# Side-chain changes in a minibinder against bacterial acyl carrier protein

The starting design was a 91-residue minibinder that laid its second and fourth helices against a bacterial acyl carrier protein. Every structure and every statement about binding here comes from computation, and none from experiment.

Target sequence: MSVEEKVKKIIAEKLGVDLSEVVPEASFVNDLGADSLDLVELIMTMEEEFEIEISDDDAEKLVTVKDAIDFINSH

Starting binder sequence: MIEEIKRILGKPELSQRNAHRVLALQIAVHQQEHRKPEPDPDILEELVSLLERFIELVEEFFTAEELRRPRFRYTEIARFLIRRTRRLAAQ

Computed backbone of the complex, before any changes:
Amino acid sequence: MSVEEKVKKIIAEKLGVDLSEVVPEASFVNDLGADSLDLVELIMTMEEEFEIEISDDDAEKLVTVKDAIDFINSH
Amino acid sequence: MIEEIKRILGKPELSQRNAHRVLALQIAVHQQEHRKPEPDPDILEELVSLLERFIELVEEFFTAEELRRPRFRYTEIARFLIRRTRRLAAQ
Repeated sequence: MSVEEKVKKIIAEKLGVDLSEVVPEASFVNDLGADSLDLVELIMTMEEEFEIEISDDDAEKLVTVKDAIDFINSH
Repeated sequence: MIEEIKRILGKPELSQRNAHRVLALQIAVHQQEHRKPEPDPDILEELVSLLERFIELVEEFFTAEELRRPRFRYTEIARFLIRRTRRLAAQ
């Protein structure tokens, strides 16, 4: 499974949205209905799944699905 | 935000709605301190204490199965925040 596919699956599962809604331009908060708890859980899950560390500064920059995919691909 | 966290945690029970709200407030406190040039160590220490109390209450009022569901991983998230808050305090 590709990074993009893994990231989309994590987002759909954790936010309780259909996978078809998880498009690159979708904002976690504005489009997918994420609250602050959801965002922390997404960060935590991505760190676990991809065995990376996501700083507080980097986490603040992850606004859209594409942002998350790009972050994982560059780390 | 700390006063509201204390008010909710002082209640005789902890509902799922209030657990979610308290944890959201604790996240907001952490974020406010992170954005400061010089985070307040007294606030960070109190936040850790409140997160520890929150974990105790969640474990008293929710089952392990409930806590494994999406949007119910309250204790895991709280422990994550304790680590991040302690890291911020050590800077």

The target offered a hydrophobic patch, made of L37, V40 and M44, bordered by acidic residues. Binder residues L23 and I27 on helix 2, with I77 and F80 on helix 4, covered the patch. Around it, binder arginines formed salt bridges to the target: R35 to E60, R71 to D38, R73 to E41 and E48, R84 to E47 and D56, and R87 to E53. Binder H20, H30 and H34 hydrogen-bonded to target D35, D56 and D57, respectively. This design was the first lead, and each trial was built on the current lead and compared with it.

## Trial 1: R73T

With R73T, the binder was predicted to bind far more weakly than the current lead. On helix 4, R73 had paired with target E41 and E48, although it also lay near the like charge of target K14. Threonine is short and neutral, so it probably could not replace those salt bridges. The variant could not be placed reliably on the target, and the change was dropped.

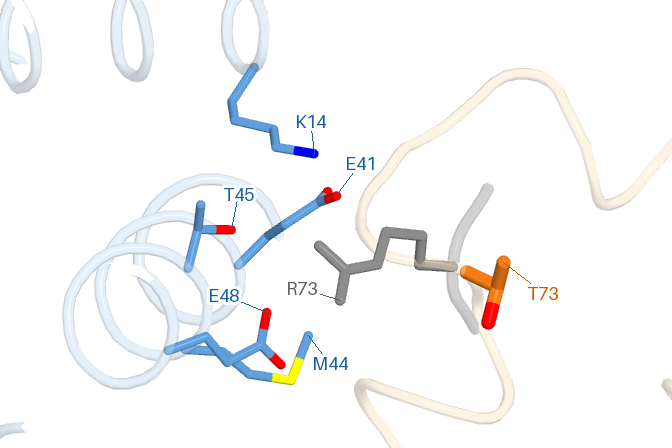
R73T laid onto the earlier pose near target K14, E41 and E48, with the old side chain gray, the new one orange and target residues blue. The close-ups each come from a single predicted structure, whose polar contacts are dashed; only those that persist from model to model count as bonds in the text.

## Trial 2: L23Q + I77L + F80N

The modelled grip of the L23Q + I77L + F80N variant loosened sharply. Binder L23 and I77 had rested on target L37, while F80 had spanned target V40, M44 and E47. No convincing pose emerged. Putting polar amides over a hydrophobic patch is a likely cause, but the three changes cannot be separated, and none was kept.

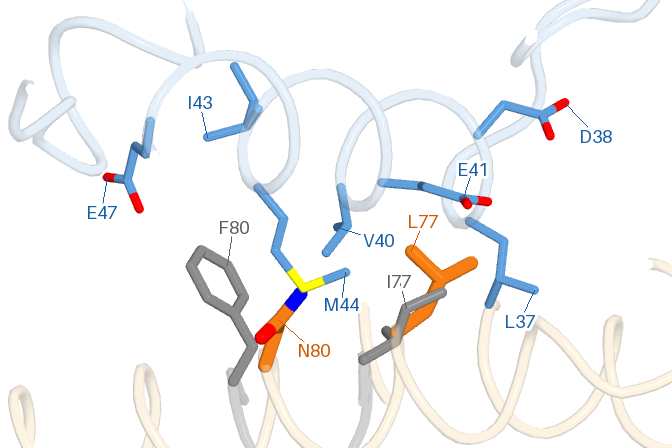
F80N and I77L laid onto the earlier pose, with target L37, V40, M44 and E47.

## Trial 3: L23G

The L23G variant's affinity was estimated to be far lower than that of the current lead. Glycine removed the side chain that had leaned on target L37, and the binder's position became uncertain. Lost packing could explain this, as could glycine's tendency to destabilize a helix. L23 stayed.

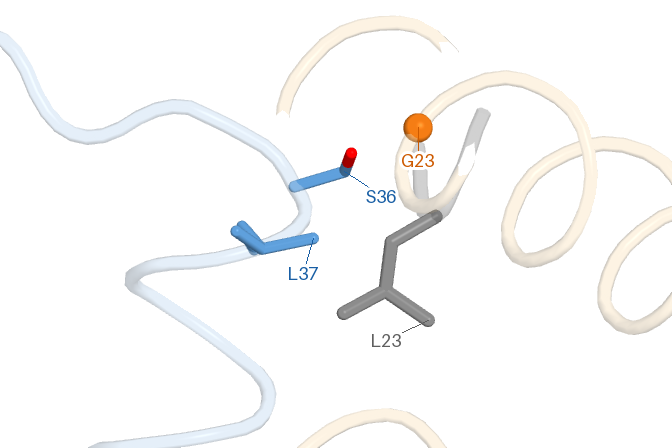
L23G laid onto the earlier pose beside target S36 and L37.

## Trial 4: Y74E

With Y74E, predicted binding stayed about where it was. Y74, on helix 4, had only grazed target L37, and the glutamate made no lasting contact. The salt bridge from binder R71 to target D38 also disappeared, which suggests that neither it nor the tyrosine ring contributed much. The starting design remained the lead.

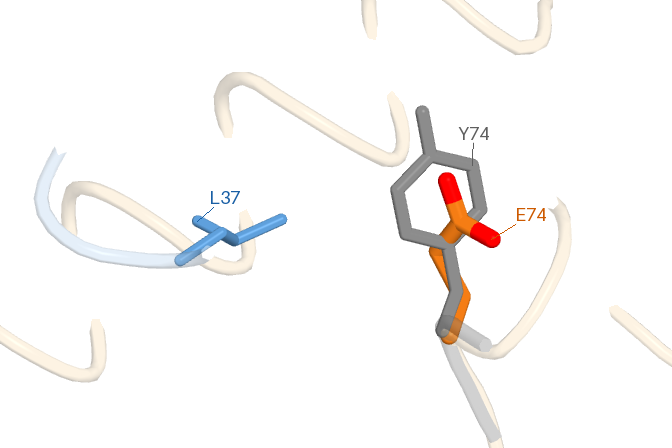
Y74E beside target L37.

## Trial 5: H34Y + R71Y + R73L

The binder carrying H34Y + R71Y + R73L was predicted to bind much more weakly than the current lead. H34 had contacted target D56 and D57, and the arginines had paired with target D38, E41 and E48. The variant had no dependable pose and was discarded. Removing positive charge opposite an acidic surface fits the R73T result, though the blame cannot be assigned to one change.

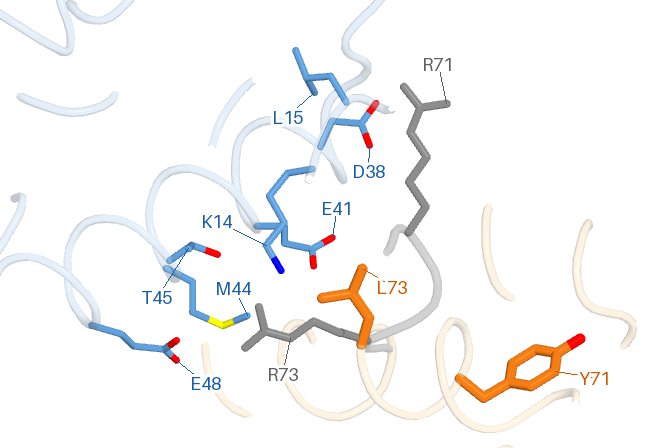
R73L and R71Y laid onto the earlier pose, with target K14, D38, E41 and E48.

## Trial 6: R84Y

The computed grip of the R84Y variant loosened. From helix 4, R84 had bridged target E47 and D56 and hydrogen-bonded to the backbone of target I54. A rigid, neutral tyrosine presumably suited this spot between carboxylates poorly, but the pose was too uncertain to show what it did. R84 was retained.

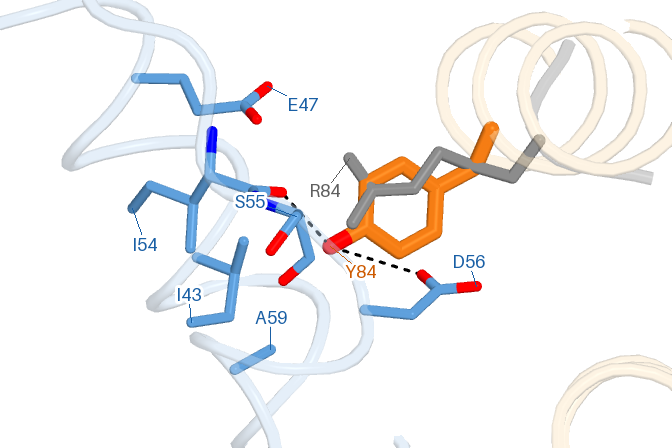
R84Y among target E47, I54 and D56.

## Trial 7: A24G + H34R + R84K

The affinity of the A24G + H34R + R84K variant was estimated to be close to that of the current lead. Binder K84 held on to target D56 and the I54 backbone, but lacked the salt bridge to E47. Binder R34 lay against target D56 and paired with D57 and E60, while position 24 remained marginal.

Elsewhere, binder F72 and I77 gained packing on target L37 and M44, respectively, while binder H30 and R71 lost their bonds to target D56 and D38. Gains and losses may have cancelled. Lysine looked tolerable at 84, at least in this company, but the changes were not carried forward.

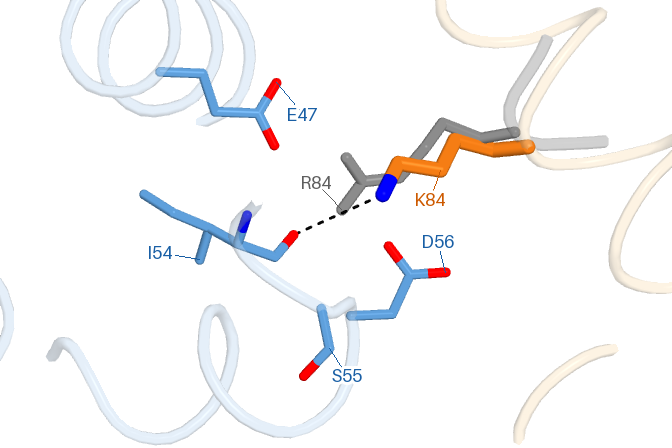
R84K with target E47, I54, S55 and D56.

## Trial 8: R71W

With R71W, predicted binding went up. The tryptophan, on helix 4, made no persistent contact with the target. Instead, binder R73 took over the salt bridge to target D38 and no longer sat close to target K14, while binder F80 gained packing on target I43. The benefit therefore seemed indirect, perhaps through a better placement of R73. This variant became the current lead.

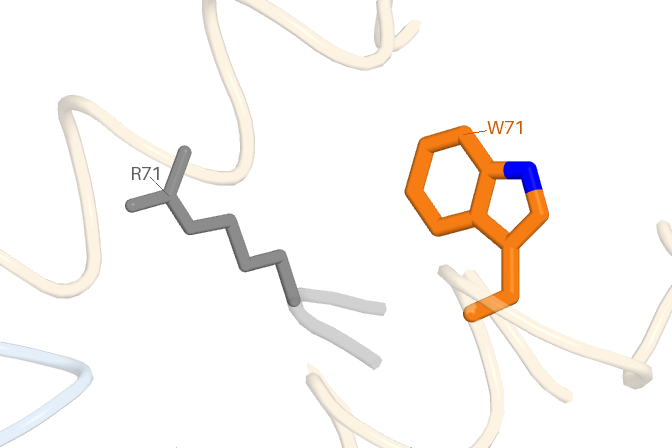
R71W, with the old binder laid onto the new pose and no target residue near enough to draw.

## Trial 9: H34V

The modelled grip of the H34V variant tightened markedly. On helix 2, valine preserved the packing against target D56 but gave up histidine's hydrogen bond to D57. Binder R35 gained packing on target E60, binder I77 reached target V40, and binder R87 hydrogen-bonded to the target's I54 backbone. Meanwhile, binder H30 lost its hold on target D56, and binder L81 left target V40.

A compact side chain may have let the surfaces settle together better, although this mixed exchange does not fully explain so large a gain. H34V joined R71W in the current lead.

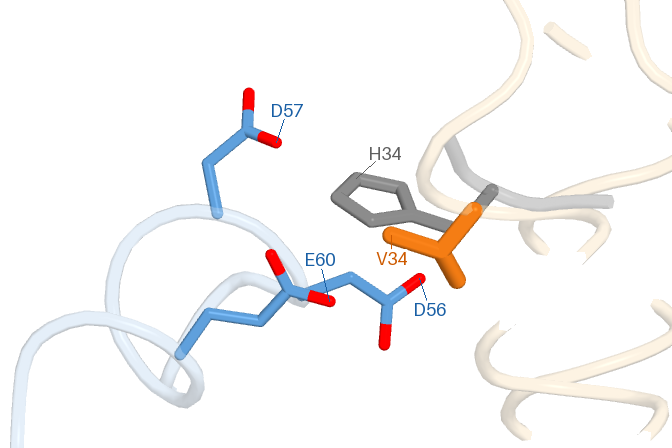
H34V facing target D56, D57 and E60.

## Trial 10: R35Y + I77L + L88Q

With R35Y + I77L + L88Q, the binder was expected to bind far more weakly than the current lead. Binder Y35 traded the salt bridge to target E60 for hydrogen bonds to that residue and the D56 backbone. Binder L77 extended the packing at its position to target E41 and M44, and Q88, like the leucine, only brushed target D56.

Binder R87 also shifted, leaving target I54 and D56 and pairing with E47. The lost charge at 35 is one possible cause, but it was not tested alone. Despite the added contacts, the set was dropped.

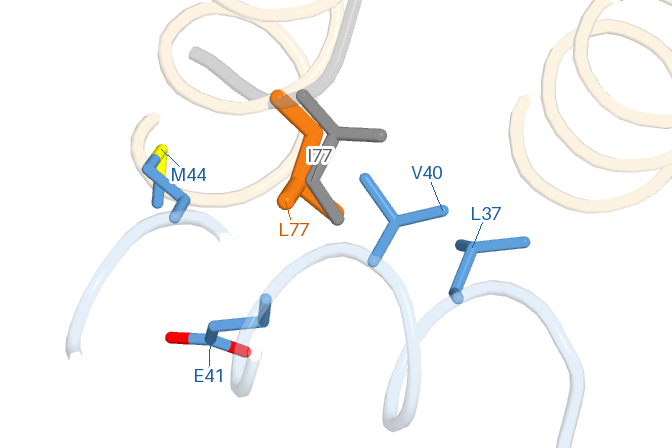
I77L against target L37, V40, E41 and M44.

## Trial 11: Q26I

The Q26I variant's affinity was estimated to be lower than that of the current lead. Neither side chain at this helix 2 position engaged the target steadily. Binder L81 replaced I77 on target V40, and binder R87 lost its salt bridge to target D56. The effect was presumably indirect, by a route the contacts do not reveal. Q26 stayed.

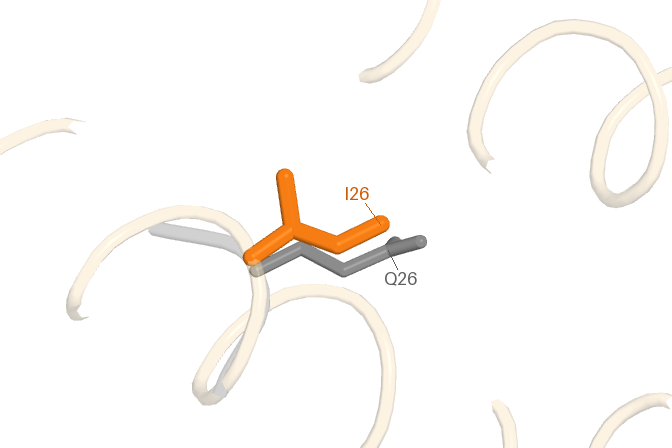
Q26I, with no target residue close enough to draw.

## Trial 12: H30Y

With H30Y, predicted binding went down. The helix 2 histidine had by now only skimmed target D56, whereas tyrosine both packed against it and hydrogen-bonded to it. However, binder R35 and F80 lost packing on target E60 and I43, and binder R84 lost a hydrogen bond to the target's S55 backbone. Accommodating the larger ring may have cost more than it returned, and the lead was unchanged.

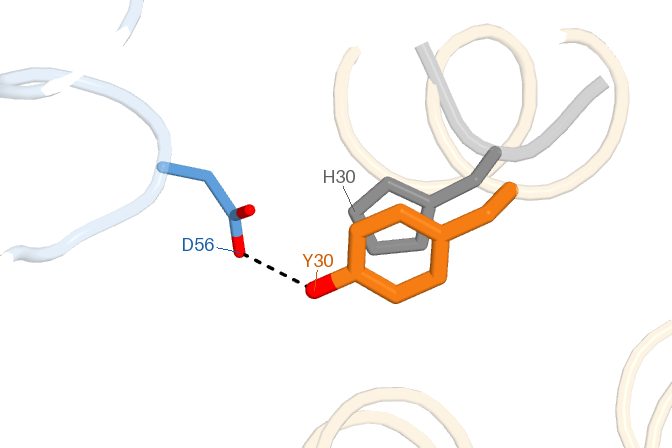
H30Y beside target D56.

## Trial 13: H30Y + W71R + E76R

The binder carrying H30Y + W71R + E76R was predicted to bind more strongly than the current lead. On helix 4, E76 had scarcely reached target M44. R76 packed against that methionine, formed salt bridges to target E41 and E48 and hydrogen-bonded to T45, though it lay near K14. Binder Y30 again engaged target D56, and the restored R71 found no steady partner. Binder R73 gained packing on target L37, while R35 and F80 lost some of theirs.

Reversing a negative charge opposite the target's glutamates is an appealing explanation, since H30Y alone had been unfavorable and W71R undid an earlier gain. Still, E76R was never isolated, so the credit belongs to the combination, which became the current lead.

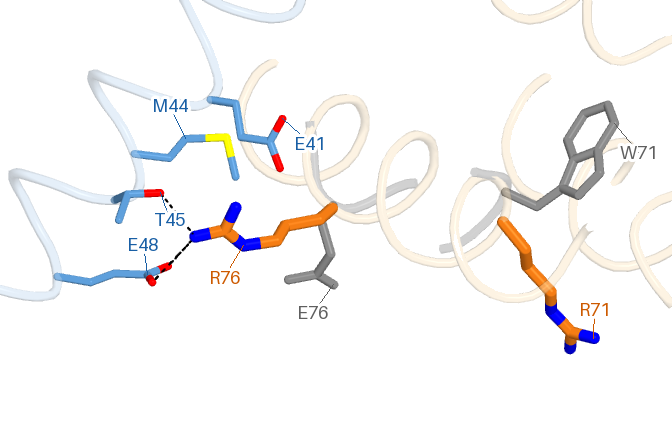
E76R and W71R, with target E41, M44, T45 and E48.

## Trial 14: L23R

The computed grip of the L23R variant loosened greatly. Arginine still lay against target L37, but binder H20 lost its contacts with target D35 and L37, and binder Y30 stopped packing on target D56. New contacts from binder Q31, I77 and F80 did not compensate. A long, charged side chain probably fitted this hydrophobic spot badly and disturbed H20, a helical turn away. The leucine was kept.

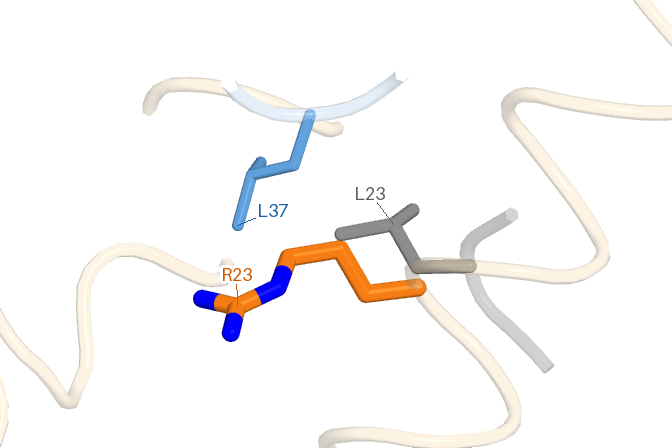
L23R against target L37.

## Trial 15: H20W + L23M + R76H

The affinity of the H20W + L23M + R76H variant was estimated to fall below that of the current lead. Binder W20 preserved the hydrogen bond to target D35, and both it and M23 rested on target L37. Binder H76 touched target M44 and hydrogen-bonded to E48, but lacked arginine's salt bridges and its bond to T45. That makes position 76 the main suspect without clearing the others. None of the changes was kept.

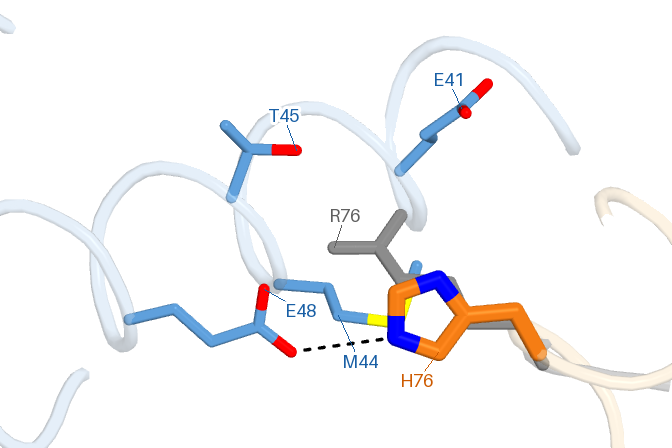
R76H with target E41, M44, T45 and E48.

## Trial 16: Y30N

With Y30N, predicted binding dropped steeply. Tyrosine had packed against and hydrogen-bonded to target D56, whereas the shorter asparagine made no stable contact. Binder R84 gained packing on D56 but lost its links to target E47 and the I54 backbone. Since an earlier lead had managed with little contact from H30, the disturbance of R84 may have been an important part of the cost. Y30 stayed.

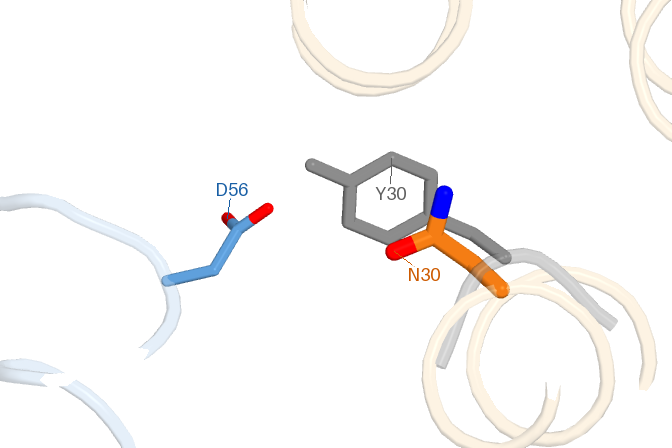
Y30N beside target D56.

## The final design

The best design came from trial 13 and was predicted to bind far better than the start. It carried H30Y + H34V + E76R, with position 71 back at its original arginine.

Final binder sequence: MIEEIKRILGKPELSQRNAHRVLALQIAVYQQEVRKPEPDPDILEELVSLLERFIELVEEFFTAEELRRPRFRYTRIARFLIRRTRRLAAQ

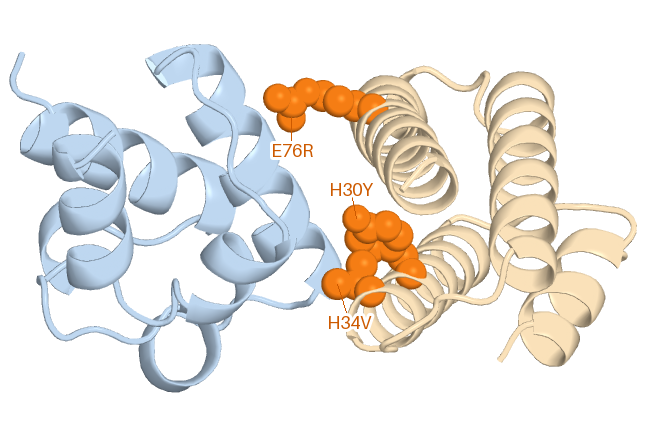
The final complex, with the target pale blue, the binder pale orange and the side chains changed by H30Y + H34V + E76R as orange spheres.

## What this target wants from a binder

The predictions favored a hydrophobic centre, with binder L23, I27, I77 and F80 covering target L37, V40 and M44, and H20 bonding to target D35 at its edge. Among these, only L23 was changed alone, and both glycine and arginine fared badly there.

Around that centre, they favored long, positive side chains: binder R73 and R76 facing target D38, E41 and E48, R84 between target E47 and D56, and R35 and R87 reaching target E60 and E53. Beside target D56, compact valine was preferred to histidine at binder position 34. Tyrosine at 30 was far better than asparagine in the final design, but worse than histidine in an earlier one.

The variants to avoid were those that put polar or charged groups over the hydrophobic patch or removed well-placed positive charges. Not every salt bridge was needed, as position 71 showed, and added contacts did not guarantee better predicted binding, so each change is best judged by what happens across the whole interface.